Designing an antibody Fv against Candida albicans eL22

A tryptophan, the only one in its sequence, marks the site studied here on Candida albicans large ribosomal subunit protein eL22. Nearby lie hydrophobic side chains and an acidic stretch of helix and loop.

Target sequence: MAPVTSKKSKSVKKFVVDVAAPVENDVFDQESYVKYLVEHVKVDGIVGNLGNDISITAESDNKVVVVVSGNGSFSGKYLKYLTKKYLKKNQIRDWIRFVSVKQNQYKLQFYAVAEDDEEEEDEE

Starting Fv: VH: QLQLQESGPGLVKPSETLTLTCTVSGGSVSSRFVLWVWIRQPPGKGLEWIGHILGSEFISYNPSLKSRVTVSVDTSKNQFSLKLNSVAATDTALYYCARRRLMDPNSGRLIWGQGTLVTVSS VL: QSALTQPASVSGSPGQSITISCTGTSSDVRLLDSVSWYQQHPGKAPELMIYKVSNRPSGVSDRFSGSKSGNTASLTISGLQAEDEADYYCSSRARGNAYVFGGGTKLTVL

In silico complex, binder last:
């Protein structure tokens, strides 16, 4: 009689990027962003092949979700790096920043408009 | 108060390039958080979005027109422009320029120009 | 071949309520999440009546309301008045940063 053992739970990390602000303002293509991430994430030093451990999807609530399971290696800093490169490639980096909301949860938000009353501080 | 005025030819021959300009008054085309928009309406038909530009850098085009269309900004003249190459009779339309502010509480609200009719005919 | 489909015309009598539909294609499930409605009188630019499905901009009469159910968004005009006679367009974001309009609906007030 084979013993009944419960399978040890898999290690799963989930990263969420809320892209609602730029999408709702018609300056961001969520599916293009997902495609960029898929094509530029390196797995074993090779881009363009996520394997079975990394999944990147565009969700219906203006969220981009990265799921990393098993032996997949992926960090929030890496996601930030790739996102900044995407924003620069698409010439929108000067309007959009990538901010952390909480652990593994991020959003794209517009930069605040500078206040004119301060007479533009000298930031040489 | 912001006002937009389209200008350009009323008549263009087939295969030529249509160029329209939109002159902005009461505001600046250089505003950082503004989309400058082109929309057209063929006679007796519905509205068609052509494209828009944020600043002078981020541009989106209607996929059906993308191969023929260019949108640009001229900050020195306080204008933004539309070029449509290789026009045909199906490009006959009333052309509007418009402004949309980003992060506006009434998201999606446009300030429209008066529209300019362009006829493509031999 | 718009991704948003509207009836070509609707009609109603003064004081009645009417509804104009805007049906999306099934291939883009997010198409109706940010529907806007525009009113256009002859010879004039379109005017925004509803945004984000059900929100009314300031200055727009509360006789205008918007809703969504399944793959159809709706504009409802209550207490129909002669001045409501116009063309009505739905619009939304489509994939690829594309912005789309429905084909328009002519409202006739009898």
């Amino acid at each position: 009689m084979a013993p009944v053992t419960s399978k040890k739970s898999k290690s799963v990390k989930k990263f969420v990027v809320d892209v609602a602000a730029p999408v709702e303002n018609d300056v961001f293509d969520q599916e293009s962003y997902v495609k960029y991430l898929v094509e530029h994430v390196k797995v074993d030093g090779i881009v363009g092949n996520l394997g079975n451990d990394i999944s990147i999807t565009a969700e219906s609530d203006n969220k981009v979700v990265v799921v990393v399971s098993g032996n997949g290696s992926f960090s929030g800093k890496y996601l930030k790096y790739l996102t900044k490169k995407y924003l620069k490639k698409n010439q929108i980096r000067d309007w959009i920043r990538f901010v952390s909301v909480k652990q593994n949860q991020y959003k794209l938000q517009f930069y605040a408009v500078a206040e004119d009353d301060e007479e533009e501080e000298d930031e040489e | 108060q912001l006002q937009l005025q389209e200008s350009g030819p009323g008549l263009v021959k087939p295969s030529e390039t249509l160029t329209l300009t939109c002159t902005v008054s009461g505001g600046s085309v250089s505003s950082r958080f503004v989309l400058w928009v082109w929309i057209r309406q063929p006679p007796g038909k519905g509205l068609e979005w052509i494209g828009h530009i944020l600043g002078s850098e981020f541009i989106s085009y209607n996929p059906s027109l993308k191969s023929r269309v260019t949108v640009s900004v001229d900050t020195s003249k306080n204008q933004f422009s539309l070029k449509l190459n290789s026009v045909a009779a199906t490009d006959t339309a009333l052309y509007y320029c418009a402004r949309r502010r980003l992060m506006d509480p009434n998201s999606g609200r446009l300030i429209w120009g008066q529209g300019t009719l362009v006829t493509v005919s031999s | 071949q718009s991704a948003l489909t509207q009836p070509a015309s609707v009609s109603g009598s003064p004081g009645q309520s009417i509804t104009i539909s805007c049906t999306g294609t099934s291939s883009d499930v997010r198409l109706l999440d940010s529907v806007s409605w525009y009113q256009q009188h002859p010879g004039k630019a379109p005017e925004l009546m509803i945004y984000k499905v059900s929100n009314r901009p300031s200055g727009v009469s509360d006789r205008f309301s918007g809703s969504k159910s399944g793959n159809t968004a709706s504009l409802t005009i209550s207490g129909l008045q002669a001045e409501d006679e116009a063309d009505y367009y739905c619009s939304s974001r489509a994939r690829g940063n594309a912005y789309v309009f429905g084909g328009g609906t002519k409202l006739t007030v009898l």

Every structure and binding effect described here is a computed prediction, not a measurement. Binder residues carry H: for the heavy chain or L: for the light chain, and target residues have no prefix. Numbering runs sequentially along each chain.

At the start, H:R32, H:F33, H:L54 and H:E57 surround the tryptophan, W95. CDR-H3 reaches both F110 and the E24 to D26 segment, while the light chain follows the acidic stretch from V23 to E31. Each step mutates the working design, meaning the best one so far.

Step 1. H:M103S, in CDR-H3, ranks worse than the start and is dropped. The methionine rests against F110 and hydrogen-bonds to N25 through its backbone, whereas serine touches only V113. Hydrogen bonds from H:R32 to W95 and H:H52 to D26 also go, suggesting a disturbance beyond the mutated loop.

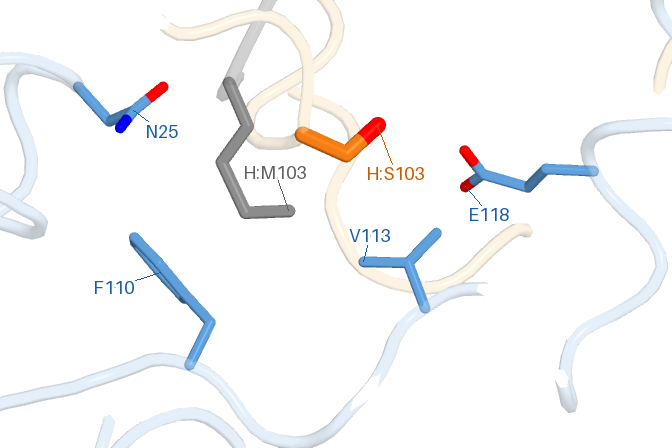
H:M103S, with the old side chain gray, the new one orange, and target residues N25, F110, V113 and E118 blue. Dashes in these pictures mark polar contacts in a single prediction; the text follows the consensus of the predictions, so the two can differ.

Step 2. L:D33S, in CDR-L1, leaves the ranking about level and is not kept. The aspartate only grazes S60, and serine finds no lasting partner, so this position appears to contribute little.

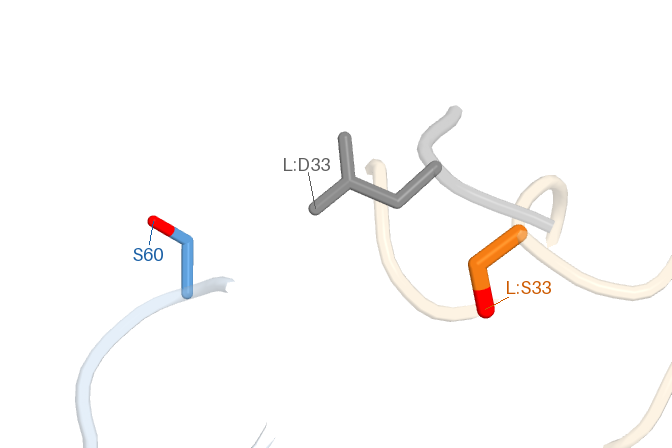
L:D33S, shown with S60.

Step 3. With H:R100Y, in CDR-H3, the design ranks far worse, so arginine stays. It forms a salt bridge with D26, hydrogen-bonds to the E24 backbone and lies against N25. The tyrosine variant cannot be placed reliably on the target. A rigid, neutral ring probably cannot replace a flexible cation among these oxygen atoms.

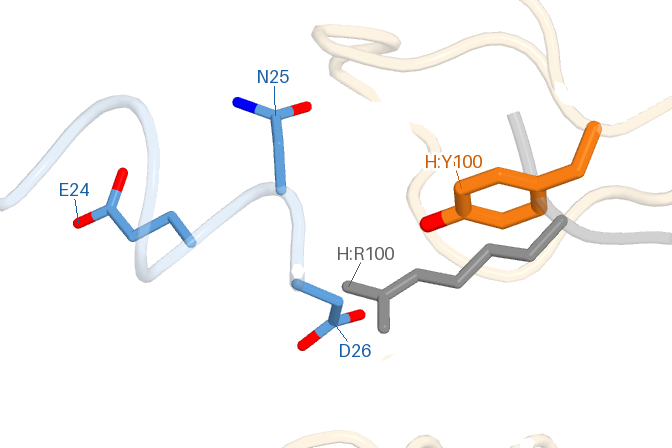
H:R100Y, shown with E24, N25 and D26.

Step 4. H:M103Y ranks far worse and is discarded. Where methionine meets N25 and F110, tyrosine yields no trustworthy model of the complex. The ring may be too bulky here, though an uncertain structure cannot establish a clash.

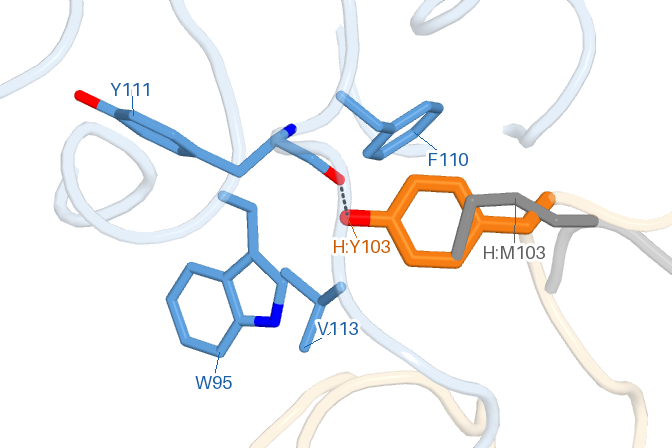
H:M103Y with W95, F110, Y111 and V113, the old binder overlaid on the new pose.

Step 5. L:R93H, in CDR-L3, ranks about the same and is not adopted. Arginine hydrogen-bonds to the V23 backbone and touches V23, E24 and D26. Histidine bonds instead to D26 and the E24 backbone, plausibly an even exchange of polar contacts.

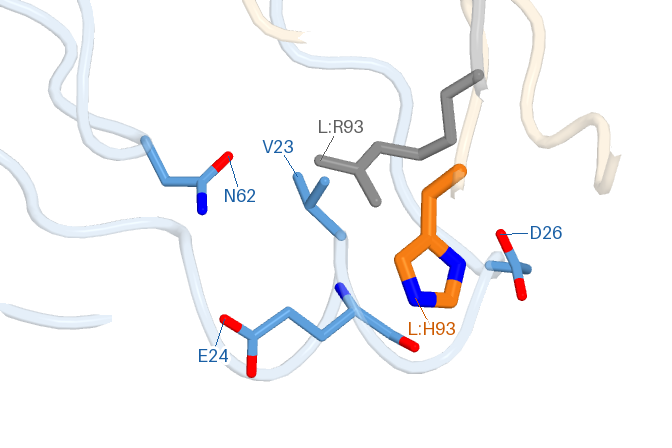
L:R93H among V23, E24, D26 and N62.

Step 6. The ranking hardly moves for L:G96K, and glycine remains. A faint contact between this CDR-L3 position and D29 becomes a hydrogen bond from the binder backbone, but the added charge gains no salt bridge. Neighboring L:R95 loses its bridge to E31, which may offset any benefit.

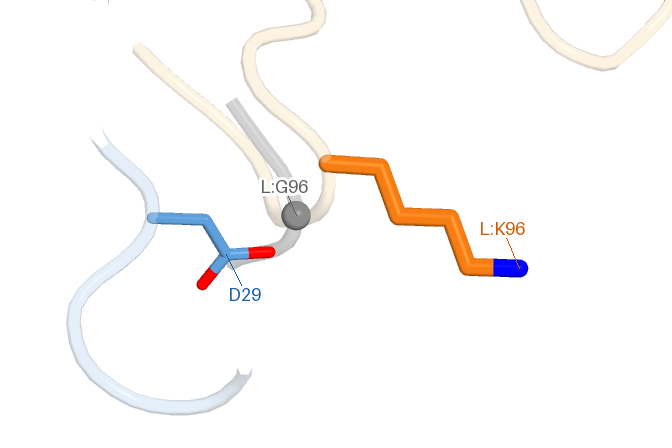
L:G96K beside D29.

Step 7. H:E57N, in CDR-H2, ranks better and enters the working design. Glutamate leans on W95 but holds its negative charge near D94. Asparagine merely brushes Q91, and elsewhere L:R95 gains a salt bridge to D29. The likely lesson is that relieving repulsion can be worth more than the packing given up.

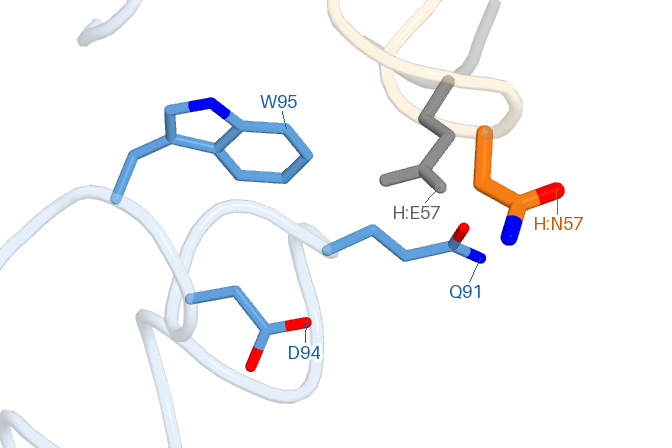
H:E57N, shown with Q91, D94 and W95.

Step 8. L:R95Q, in CDR-L3, ranks worse than this new working design and is dropped. Arginine lies along D29 and E31 and pairs with the charge of D29. Glutamine scarcely reaches either, and L:N97 loses its hydrogen bond to the D29 backbone. A long cation seems better suited to this acidic patch.

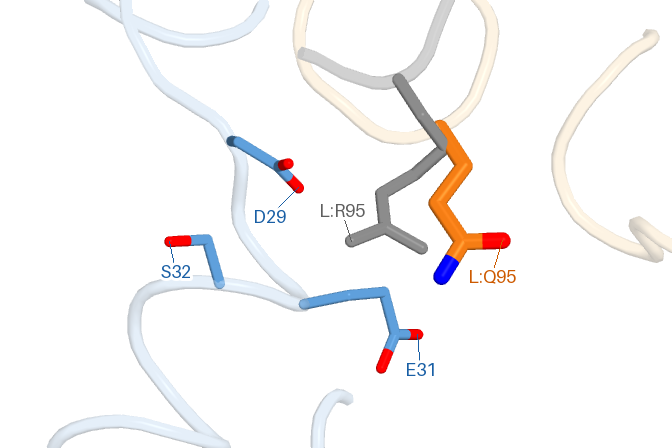
L:R95Q with D29, E31 and S32.

Step 9. A worse ranking follows L:R30G, in CDR-L1, and it is not kept. Arginine bridges to E31 and hydrogen-bonds to the backbone of A58 and E59, while glycine holds nothing steadily. The Fv shifts and H:R100 loses contact with E24 and N25, so a large side chain here may help position the binder.

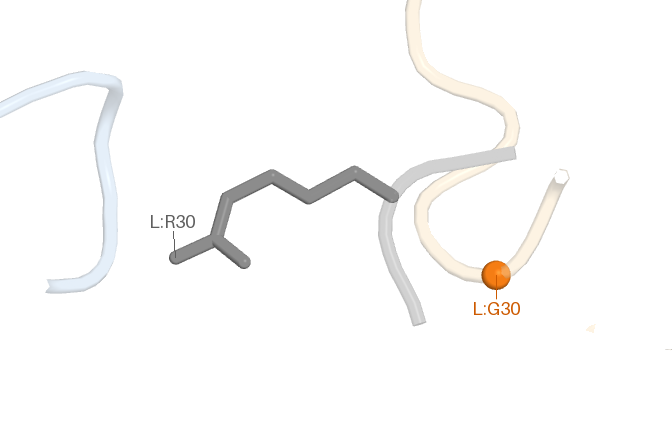
L:R30G, with the old binder overlaid on the new pose.

Step 10. H:S31H, in CDR-H1, ranks roughly level and is set aside. Serine skims D116 and E118, whereas histidine contacts E121 and hydrogen-bonds to it. Other contacts form with this acidic tail, but L:R30 loses its E31 salt bridge. The tail is probably flexible, which could make contacts there worth little.

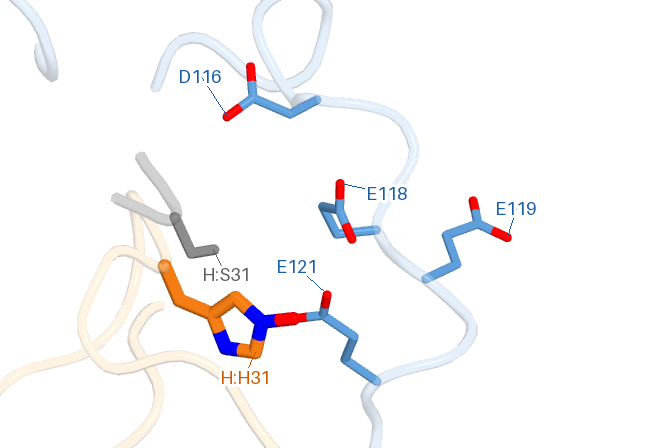
H:S31H with D116, E118, E119 and E121.

Step 11. H:M103S, now tried alongside H:N57, ranks far worse and is discarded. Serine preserves the backbone hydrogen bond to N25 and the F110 contact, and adds V113, so the local contacts do not explain the drop. Farther away, L:R95 loses its D29 salt bridge and its contact with E31.

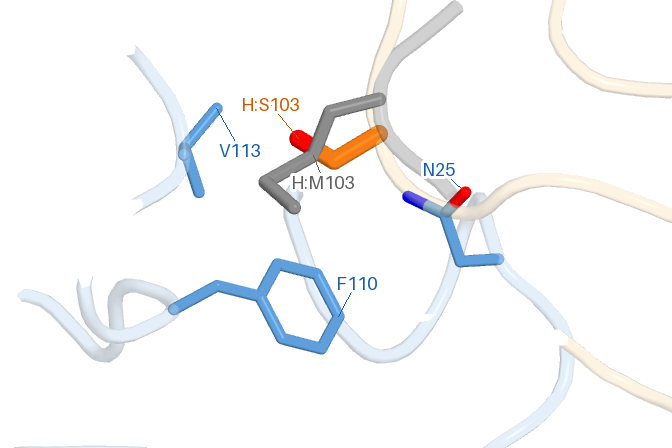
H:M103S with N25, F110 and V113.

Step 12. H:M103V ranks about the same, and methionine stays. Valine retains the N25 and F110 contacts and adds V113, just as serine does in step 11, and L:R95 suffers the same losses. Similar contacts can therefore accompany very different outcomes.

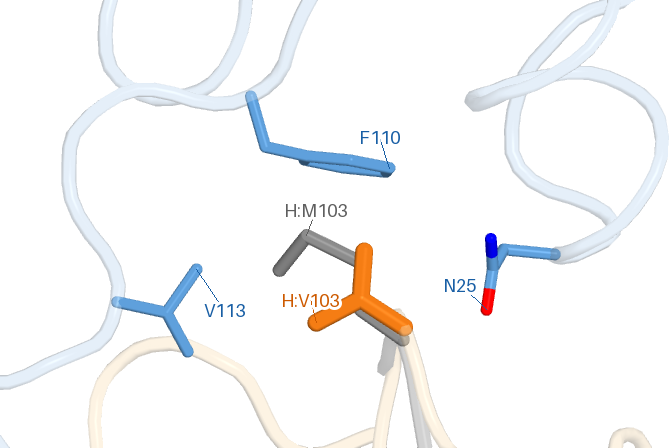
H:M103V with N25, F110 and V113.

Step 13. With L:K52L, in CDR-L2, the design ranks far worse, and lysine is retained. Lysine lies against E24 and forms a salt bridge with it, while the leucine variant has no dependable placement. Offering a hydrocarbon to a carboxylate probably removes an important anchor.

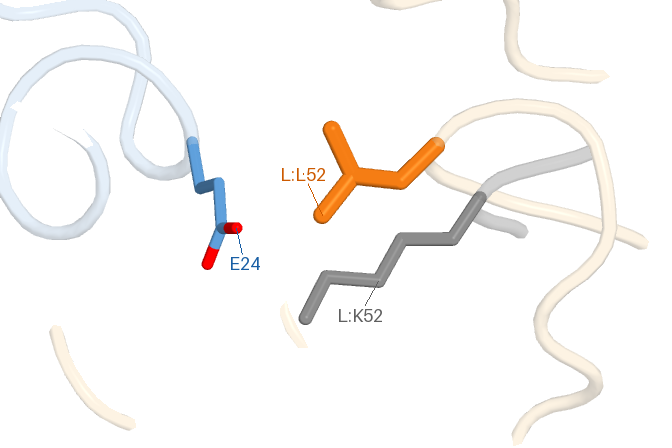
L:K52L, shown with E24.

Step 14. L:Y99R, in CDR-L3, ranks far better and is carried forward. Tyrosine hardly reaches D26, but arginine forms a salt bridge with it, and L:N97 also settles against it. Because H:R100 already pairs with D26, both chains now engage this loop aspartate, a likely source of the gain in predicted binding.

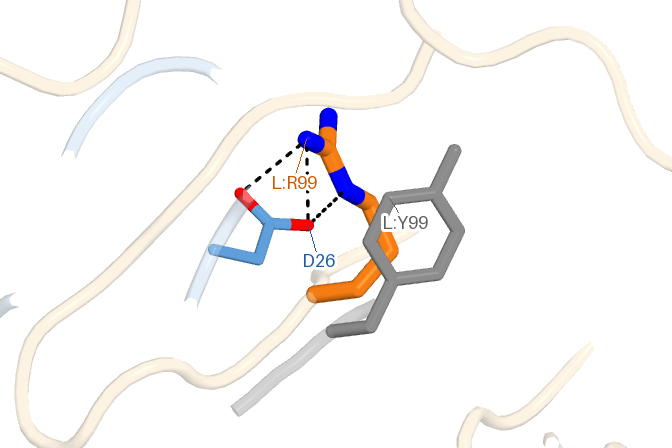
L:Y99R, shown with D26.

Step 15. L:R30G, repeated with L:R99 present, ranks slightly worse and is dropped. Glycine gives up the arginine's hydrogen bond to the E59 backbone, and L:R95 loses contacts with D29 and E31. The penalty may be milder than in step 9 because L:R30 has less to lose here, or because L:R99 steadies the complex.

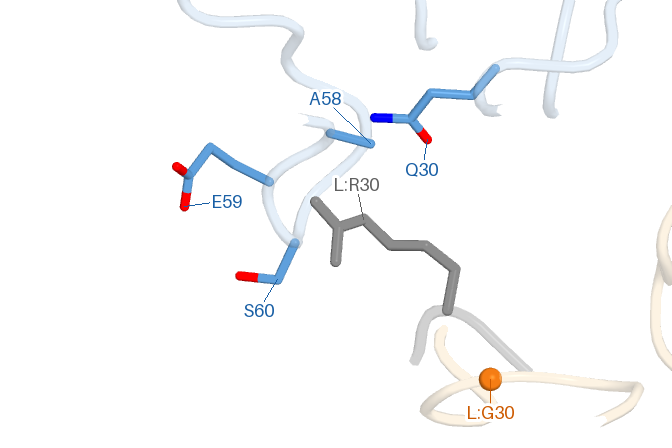
L:R30G with Q30, A58, E59 and S60.

Step 16. H:M103S, made in the design carrying H:N57 and L:R99, ranks slightly better and is kept. Serine lets go of F110 but maintains the backbone hydrogen bond to N25. Along the loop, H:N106 gains a hydrogen bond to N25 and H:D104 meets A21, although it also nears the like charge of E24. These adjustments may narrowly repay the lost packing.

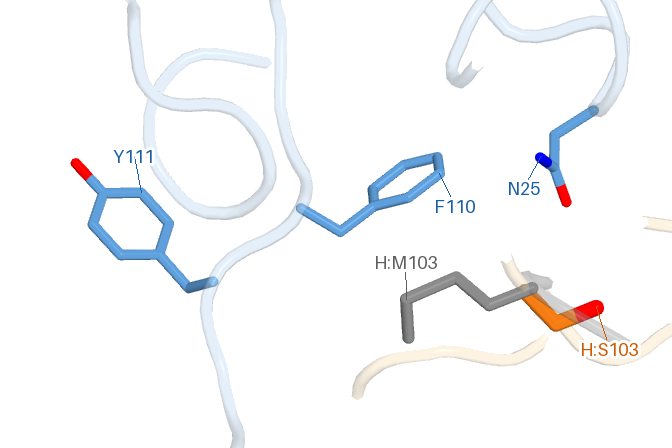
H:M103S with N25, F110 and Y111.

Step 17. H:N57T makes no real difference to the ranking, so asparagine remains. Both side chains sit lightly against Q91, and threonine also grazes W95. This fits the reading of step 7, that the absence of negative charge near D94 matters more than a particular contact.

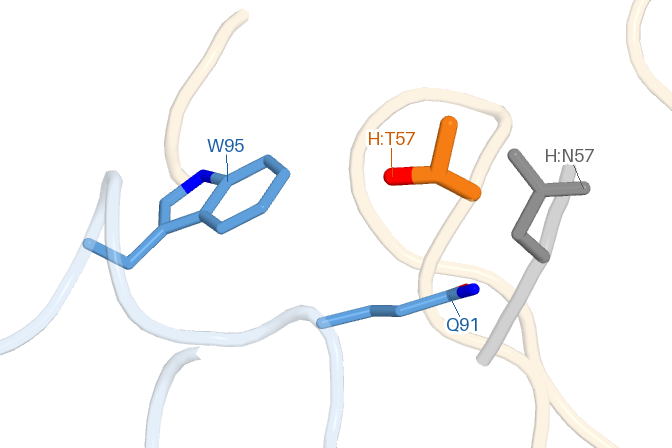
H:N57T with Q91 and W95.

Step 18. L:R30F ranks on a par with the working design and is not adopted. The salt bridge to E31 gives way to a ring resting on S60, while H:R32 and H:F33 lose packing against W95 and F110, respectively. Taken with the glycine results, this suggests that bulk matters more than charge at this position.

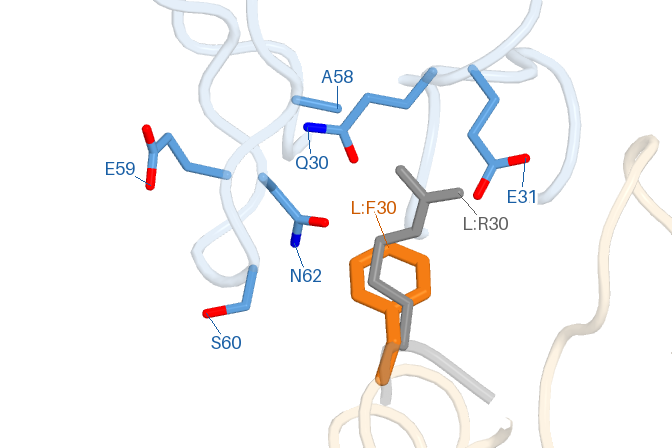
L:R30F with Q30, E31, A58, E59, S60 and N62.

The best design overall is H:E57N + H:M103S + L:Y99R. It ranks far better than the start, and its interface is predicted with confidence.

Final Fv: VH: QLQLQESGPGLVKPSETLTLTCTVSGGSVSSRFVLWVWIRQPPGKGLEWIGHILGSNFISYNPSLKSRVTVSVDTSKNQFSLKLNSVAATDTALYYCARRRLSDPNSGRLIWGQGTLVTVSS VL: QSALTQPASVSGSPGQSITISCTGTSSDVRLLDSVSWYQQHPGKAPELMIYKVSNRPSGVSDRFSGSKSGNTASLTISGLQAEDEADYYCSSRARGNARVFGGGTKLTVL

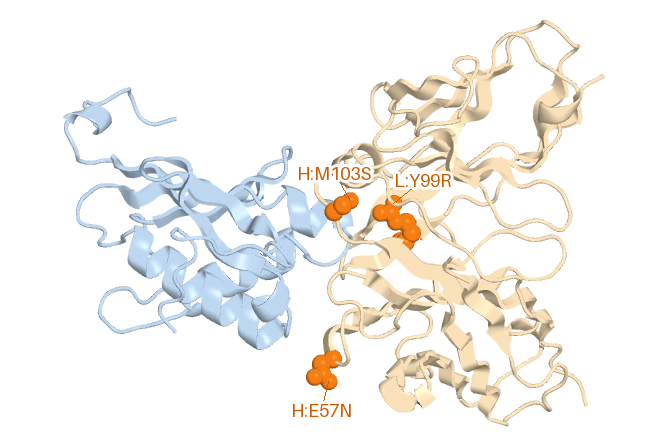
The whole final complex, with the target pale blue, the binder pale orange and the side chains that differ from the start as orange spheres.

The predictions favor a binder that places positive charges against specific acidic residues: H:R100 and L:R99 at D26, L:K52 at E24, and L:R95 beside D29 and E31. A hydrophobic group of H:F33, H:L54, H:F58 and H:L102 covers W95, I92 and F110, though no step tests it directly. Near D94, H:57 does better with a neutral polar residue such as asparagine or threonine, and L:30 prefers a large side chain, either arginine or phenylalanine. H:103 meets N25 through its backbone, and its side chain depends on context: valine matches methionine where tried, while serine helps only in the design containing L:R99.

The predictions argue against neutralizing H:R100, L:K52 or L:R95, and against glutamate at H:57, tyrosine at H:103 or glycine at L:30. Extra contacts with the acidic tail bring no clear reward, and neither does a positive charge at L:96 that finds no partner.